# Design review: an antibody Fv against a Sphingomonas UbiC-associated protein

The target is a UbiC transcription regulator-associated domain-containing protein from Sphingomonas, possibly just one domain of it.

Target sequence: MYALYFRDLSSRESVTIHKSERLAMDELAARVRLGWLDTLGPRSLDPDVMISRYFETEPAYYSIVKISIRKRNQDI

Starting Fv: VH: QVQLQQSGAELARPGASVKLSCKASGYIFEVFKMNWVKQRTGQGLEWIGEILWFTGDTYYNEKFKGKATLTADKSSSTAYMQLSSLTSEDSAVYFCTRAIRTSGYFTYQIDYWGQGTLVTVSA VL: QAVVTQESALTTSPGETVTLTCRSSTGVDPDDYSANWVQEKPDHLFTGLIGGTSNRLPGVPARFSGSLIGDKAALTITGAQTEDEAIYFCALKDFRTLVFGGGTKLTVL

The site joins two helical stretches of the target, Glu21–Arg33 and Pro47–Glu56, with the Ser44–Asp46 loop. Numbering is sequential along each chain, following no antibody scheme. All structures and binding outcomes here come from computation, not experiment.

## Step 1: Heavy-chain Arg101 to Lys

In CDR-H3, Arg101 rests against target Pro47. The predicted affinity conferred by Lys trails that of the starting design by a wide margin. No reliable pose emerges, so the cause is uncertain, though Lys keeps the charge while lacking arginine's flat guanidinium group.

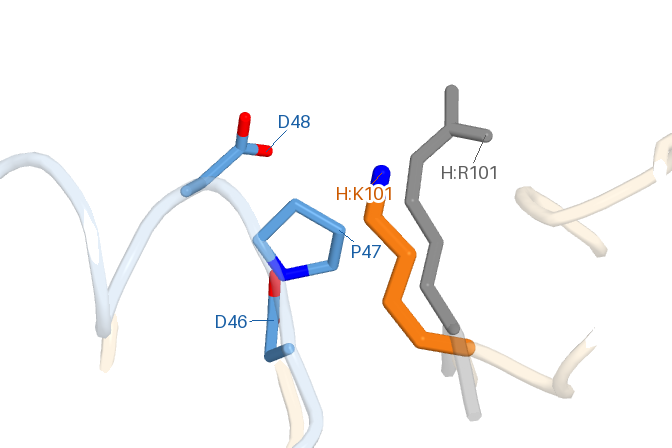
Heavy-chain Arg101 to Lys near target Asp46, Pro47 and Asp48, with the old side chain gray, the new one orange and the target's residues blue. Throughout, dashed lines are the polar contacts of just the one model drawn; the text follows the consensus of the predictions, so the two can differ.

## Step 2: Heavy-chain Val31 to Glu and Ser103 to Thr

Val31 in CDR-H1 packs against target Val49, while Ser103 in CDR-H3 grazes target Arg33 and Leu45. The pair improves predicted binding and becomes the running best. Glu31 keeps the Val49 contact and hydrogen-bonds to target Ser44, Thr103 stays peripheral, and heavy-chain Lys33 loses its salt bridge to target Asp48. The new bond may help, but neither edit is isolated.

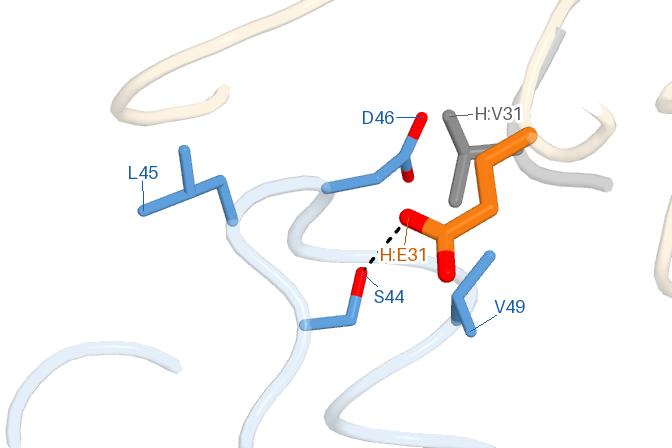
Heavy-chain Val31 to Glu near target Ser44 and Val49.

## Step 3: Heavy-chain Glu31 to Asp

Glu31 touches target Ser44 and Val49. The computed verdict on Asp is essentially unchanged binding, and Glu stays. The shorter acid keeps only Val49, while heavy-chain Lys33 regains target Asp48. Either these changes offset each other or the Ser44 bond matters little.

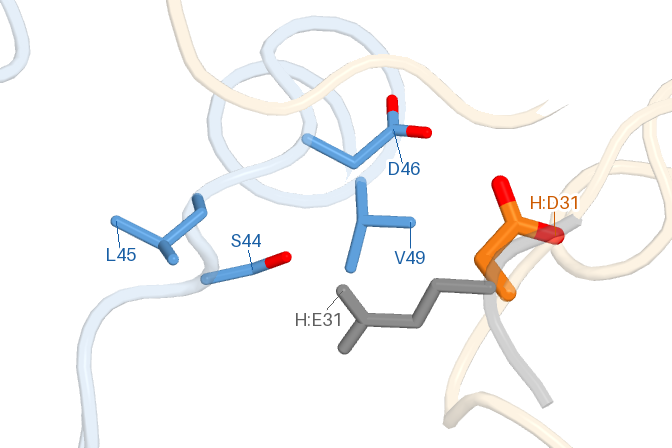
Heavy-chain Glu31 to Asp near target Ser44 and Val49.

## Step 4: Heavy-chain Tyr105 to Ile and Phe106 to His

Tyr105 in CDR-H3 spans both helices, touching target Arg22, Met25, Asp26, Pro47, Asp48 and Ile51 and hydrogen-bonding to both aspartates. Phe106 brushes target Arg22 and Asp26. Following these edits, the modelled complex shows impaired binding, and both are dropped. Neither new residue holds a contact, and the pose shifts. Ile probably cannot fill the ring's space, although His may share the blame.

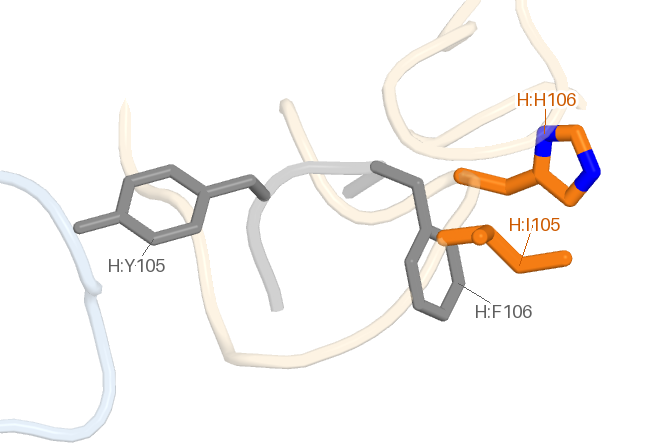
Heavy-chain Tyr105 to Ile and Phe106 to His, with the old binder laid onto the new pose.

## Step 5: Heavy-chain Tyr105 to Trp and light-chain Phe95 to Arg

Tyr105 bridges the helices, and Phe95 in CDR-L3 lies against target Glu21, Arg22 and Met25. The pair's predicted affinity roughly equals that of the running best, which stands. Trp retains much of the packing, adds target Ala29 and bonds to Asp26, but loses Asp48. Arg95 packs against target Arg22 and Met25 and forms a salt bridge with Asp26, perhaps offsetting repulsion from Arg22.

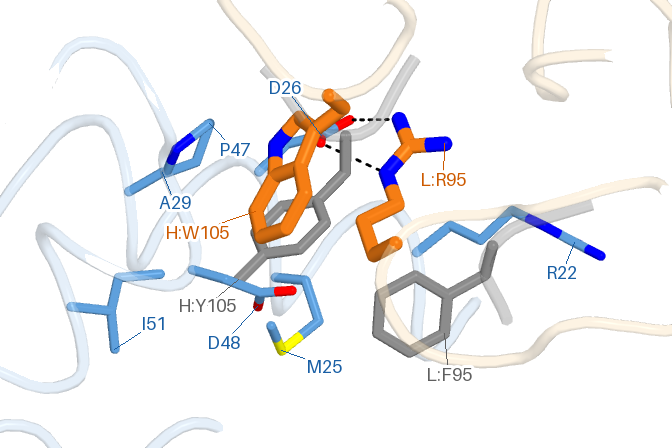
Heavy-chain Tyr105 to Trp and light-chain Phe95 to Arg near target Arg22, Met25, Asp26 and Ile51.

## Step 6: Heavy-chain Thr55 to Trp

Thr55 in CDR-H2 only skims target Asp48 and Ser52. Trp weakens predicted binding and is discarded. It reaches target Ser52, Arg53 and Glu56, but heavy-chain Glu31 and Phe54 lose target Val49, and Glu31 nears the like-charged target Asp46. The bulk seems to unsettle established contacts.

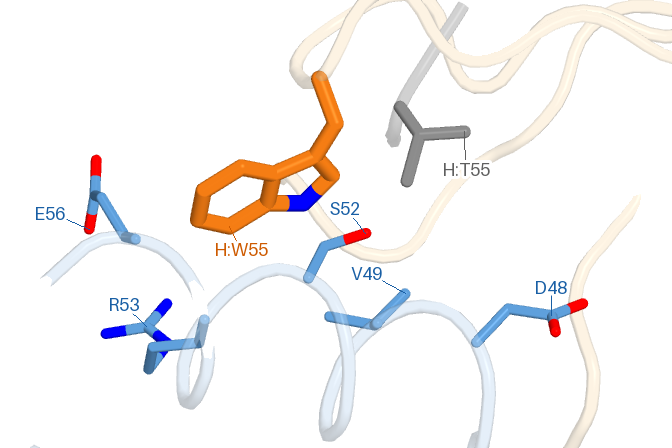
Heavy-chain Thr55 to Trp near target Ser52, Arg53 and Glu56.

## Step 7: Heavy-chain Gly104 to Phe and Phe106 to Glu

Gly104 lightly touches target Asp26 and Pro47, and Phe106 skirts target Arg22 and Asp26. The computed verdict is about the same binding, so neither edit is kept. Phe104 settles against Pro47 and Glu106 makes no lasting contact. Heavy-chain Tyr105 loses target Met25, Pro47 and its Asp48 bond, suggesting that one contact is traded for others.

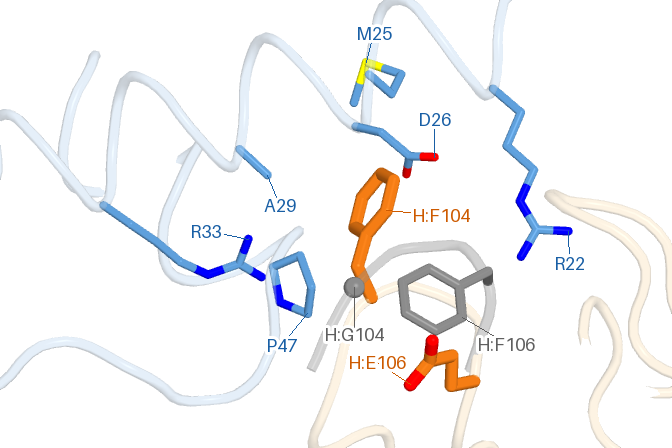
Heavy-chain Gly104 to Phe and Phe106 to Glu near target Arg22, Asp26 and Pro47.

## Step 8: Heavy-chain Phe54 to Tyr and light-chain Phe95 to Ser

Phe54 in CDR-H2 leans on target Val49, and Phe95 covers target Glu21, Arg22 and Met25. Following both edits, the modelled complex shows severely impaired binding, and the running best stands. Tyr54 touches Val49 and adds target Arg53, whereas Ser95 offers only a hydrogen bond to Glu21. Lost packing at light-chain 95 is the likelier cause.

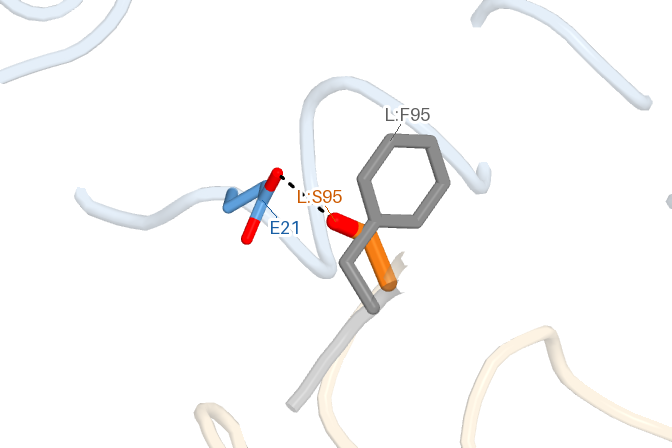
Light-chain Phe95 to Ser near target Glu21, with the old binder laid onto the new pose.

## Step 9: Heavy-chain Thr103 to Asp

Thr103 sits in marginal contact with target Arg33 and Leu45. The predicted affinity conferred by Asp exceeds that of the running best, and it is carried forward. Asp103 has no steady contact, so the benefit looks indirect. Heavy-chain Lys33 regains its salt bridge to target Asp48, and heavy-chain Glu31 exchanges target Val49 for a salt bridge with Arg53.

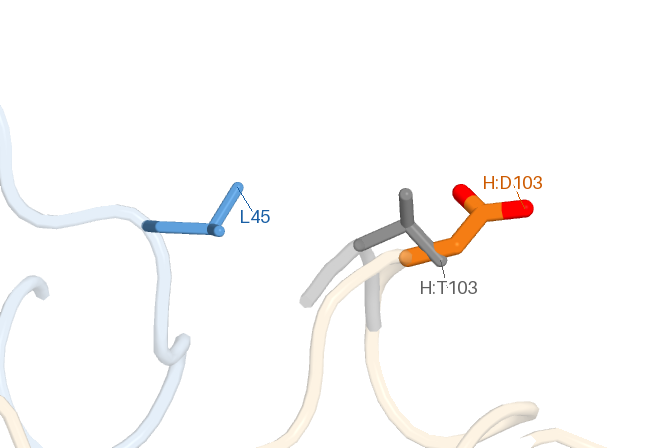
Heavy-chain Thr103 to Asp near target Leu45.

## Step 10: Heavy-chain Phe54 to Tyr and light-chain Asp32 to Glu

Phe54 now lies along target Val49, Ser52, Arg53 and Glu56, while Asp32 in CDR-L1 forms a salt bridge with target Arg22. The pair improves predicted binding and joins the running best. Tyr keeps all four contacts and hydrogen-bonds to Glu56, while Glu32 only grazes Arg22. The added hydroxyl plausibly helps, though the edits are not separated.

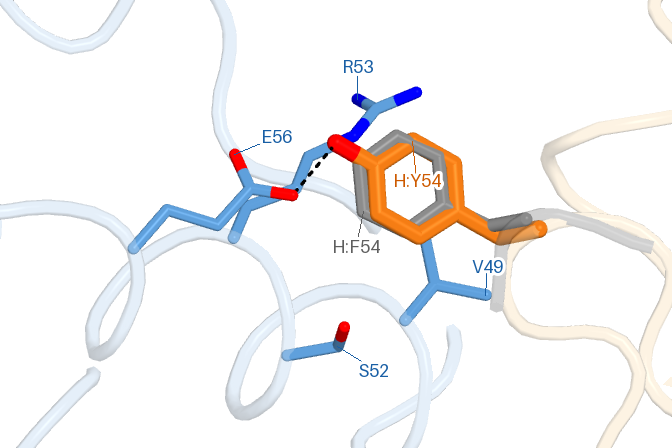
Heavy-chain Phe54 to Tyr near target Val49, Ser52, Arg53 and Glu56.

## Step 11: Light-chain Val28 to Ile and Phe95 to Ser

Val28 in CDR-L1 has no steady target contact, and Phe95 packs against target Glu21, Arg22 and Met25. The computed verdict is sharply reduced binding, and both edits are dropped. Neither new residue engages the target, and light-chain Arg96 loses its salt bridge to target Asp48. Ser95 is common to this loss and that of step 8, suggesting that the position needs bulk.

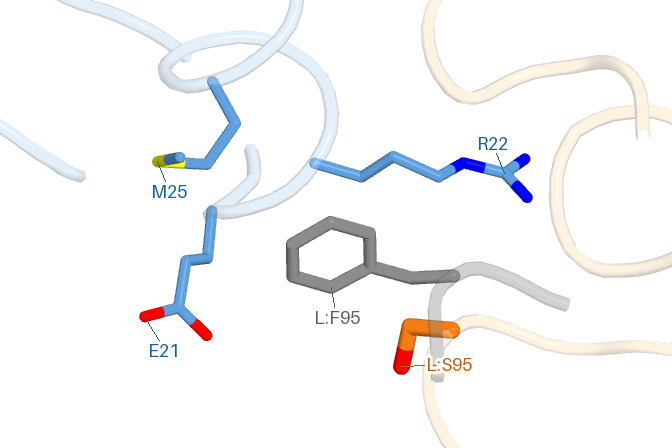
Light-chain Phe95 to Ser near target Glu21, Arg22 and Met25.

## Step 12: Heavy-chain Glu30 to Ala and light-chain Leu98 to Tyr

Glu30 in CDR-H1 brushes target Val49, and Leu98 in CDR-L3 makes no regular target contact. Following these edits, the modelled complex shows greatly impaired binding, so neither stays. The contacts are unchanged and do not explain the loss. Altered loop support or overall charge might.

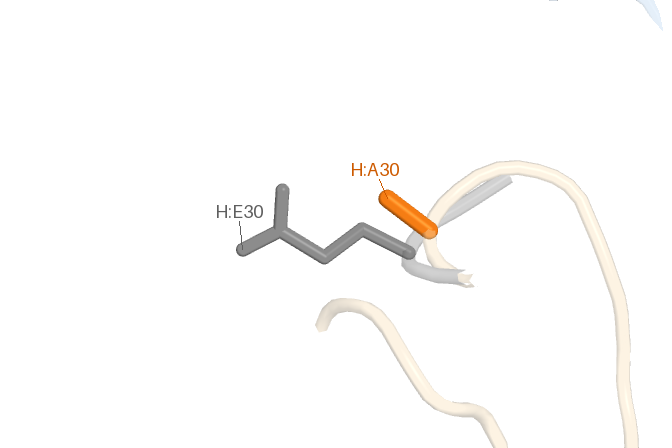
Heavy-chain Glu30 to Ala in close-up.

## Step 13: Heavy-chain Tyr54 to Lys and light-chain Arg96 to Lys

Tyr54 lines the target helix from Val49 to Glu56, and Arg96 in CDR-L3 pairs with target Asp48. The predicted affinity conferred by the lysines falls far short of the running best, which stands. Lys54 keeps only Val49, and Lys96 merely brushes target Glu21. Both the missing ring and the broken salt bridge could contribute.

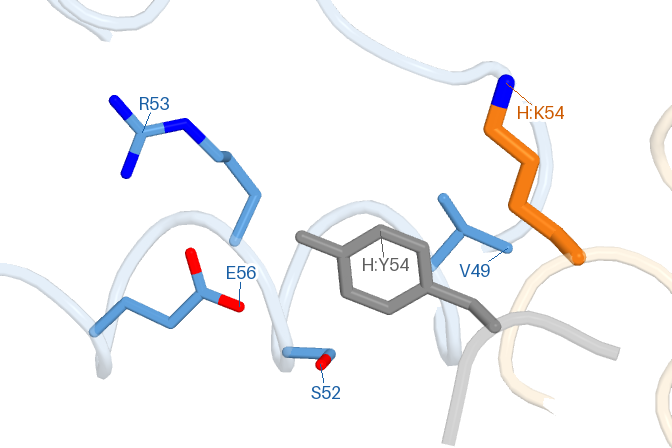
Heavy-chain Tyr54 to Lys near target Val49, Ser52, Arg53 and Glu56.

## Step 14: Heavy-chain Lys33 to His and Tyr54 to His

Lys33 in CDR-H1 forms salt bridges with target Asp46 and Asp48, while Tyr54 packs along the helix and bonds to target Glu56. The pair weakens predicted binding and is discarded. His33 manages a hydrogen bond to Asp46, and His54 touches only target Val49. Histidine, short and mostly neutral, probably replaces neither the charge nor the reach.

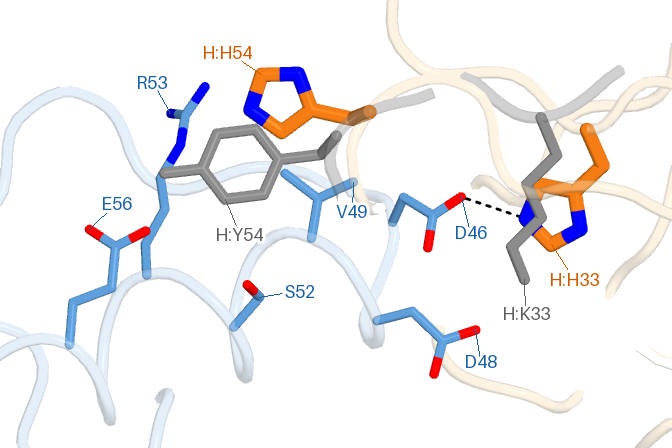
Heavy-chain Lys33 to His and Tyr54 to His near target Asp46, Asp48, Val49 and Glu56.

## Step 15: Heavy-chain Gly104 to Trp

Gly104 sits at the fringe of target Asp26, Arg33 and Pro47. The computed verdict on Trp is reduced binding, and Gly stays. Trp packs against target Met25, Asp26 and Pro47 and bonds to Asp26, but heavy-chain Tyr54 loses its bond to target Glu56 and heavy-chain Lys33 its packing against Asp48. As with Phe in step 7, a ring here seems to cost contacts elsewhere.

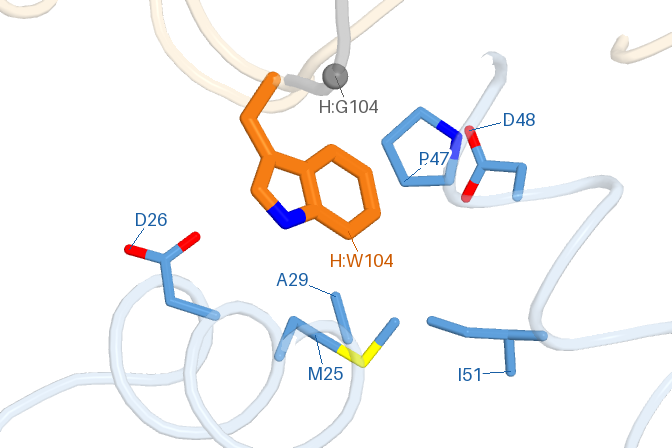
Heavy-chain Gly104 to Trp near target Met25, Asp26 and Pro47, with the old binder laid onto the new pose.

## Step 16: Heavy-chain Ile100 to Phe and Tyr105 to Lys

Ile100 in CDR-H3 rests on target Asp46, and Tyr105 spans the two helices. Following these edits, the modelled complex shows severely impaired binding, and both are dropped. Phe100 loses contact and Lys105 only grazes target Pro47. A new salt bridge from heavy-chain Arg101 to target Asp48 apparently cannot compensate. Together, steps 4, 5 and 16 suggest that position 105 needs a large ring.

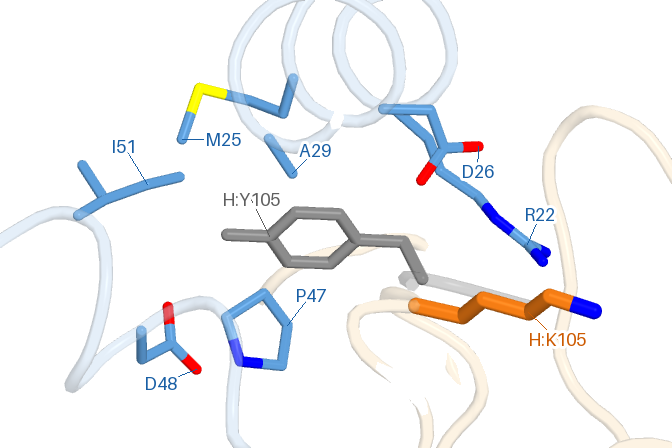
Heavy-chain Tyr105 to Lys near target Met25, Asp26, Pro47 and Asp48.

## The best design

The design from step 10 is best overall, with a confidently modelled interface and far better predicted binding than the start. It carries heavy-chain Val31 to Glu, Phe54 to Tyr and Ser103 to Asp, plus light-chain Asp32 to Glu.

Final Fv: VH: QVQLQQSGAELARPGASVKLSCKASGYIFEEFKMNWVKQRTGQGLEWIGEILWYTGDTYYNEKFKGKATLTADKSSSTAYMQLSSLTSEDSAVYFCTRAIRTDGYFTYQIDYWGQGTLVTVSA VL: QAVVTQESALTTSPGETVTLTCRSSTGVDPDEYSANWVQEKPDHLFTGLIGGTSNRLPGVPARFSGSLIGDKAALTITGAQTEDEAIYFCALKDFRTLVFGGGTKLTVL

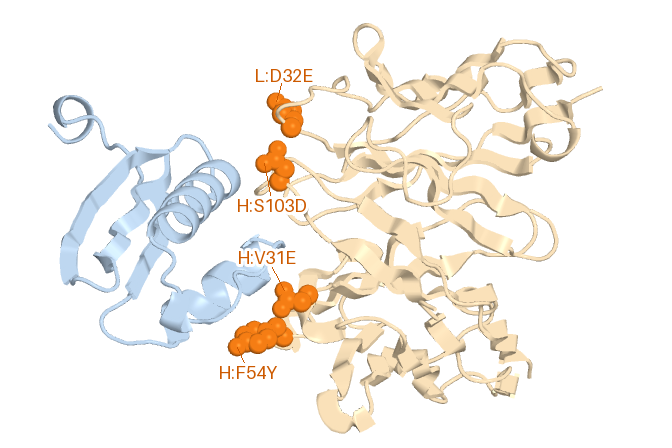
The whole final complex, with the target pale blue, the binder pale orange and side chains that differ from the start as orange spheres.

## What this target wants

The predictions favor three broad side chains: Tyr, or possibly Trp, at heavy-chain 105 between the helices; Tyr at heavy-chain 54 along target Val49–Glu56; and Phe, or possibly Arg, at light-chain 95 over target Arg22 and Met25. They also favor heavy-chain Lys33 and light-chain Arg96 facing the target's acidic Asp46/Asp48 patch, heavy-chain Arg101 against target Pro47, and acids at heavy-chain 31 and 103. Much of this evidence comes from paired edits.

They argue against Ser at light-chain 95, Ile or Lys at heavy-chain 105, Lys in place of either arginine, and Trp at heavy-chain 55 or 104, where added contacts appear to displace existing ones.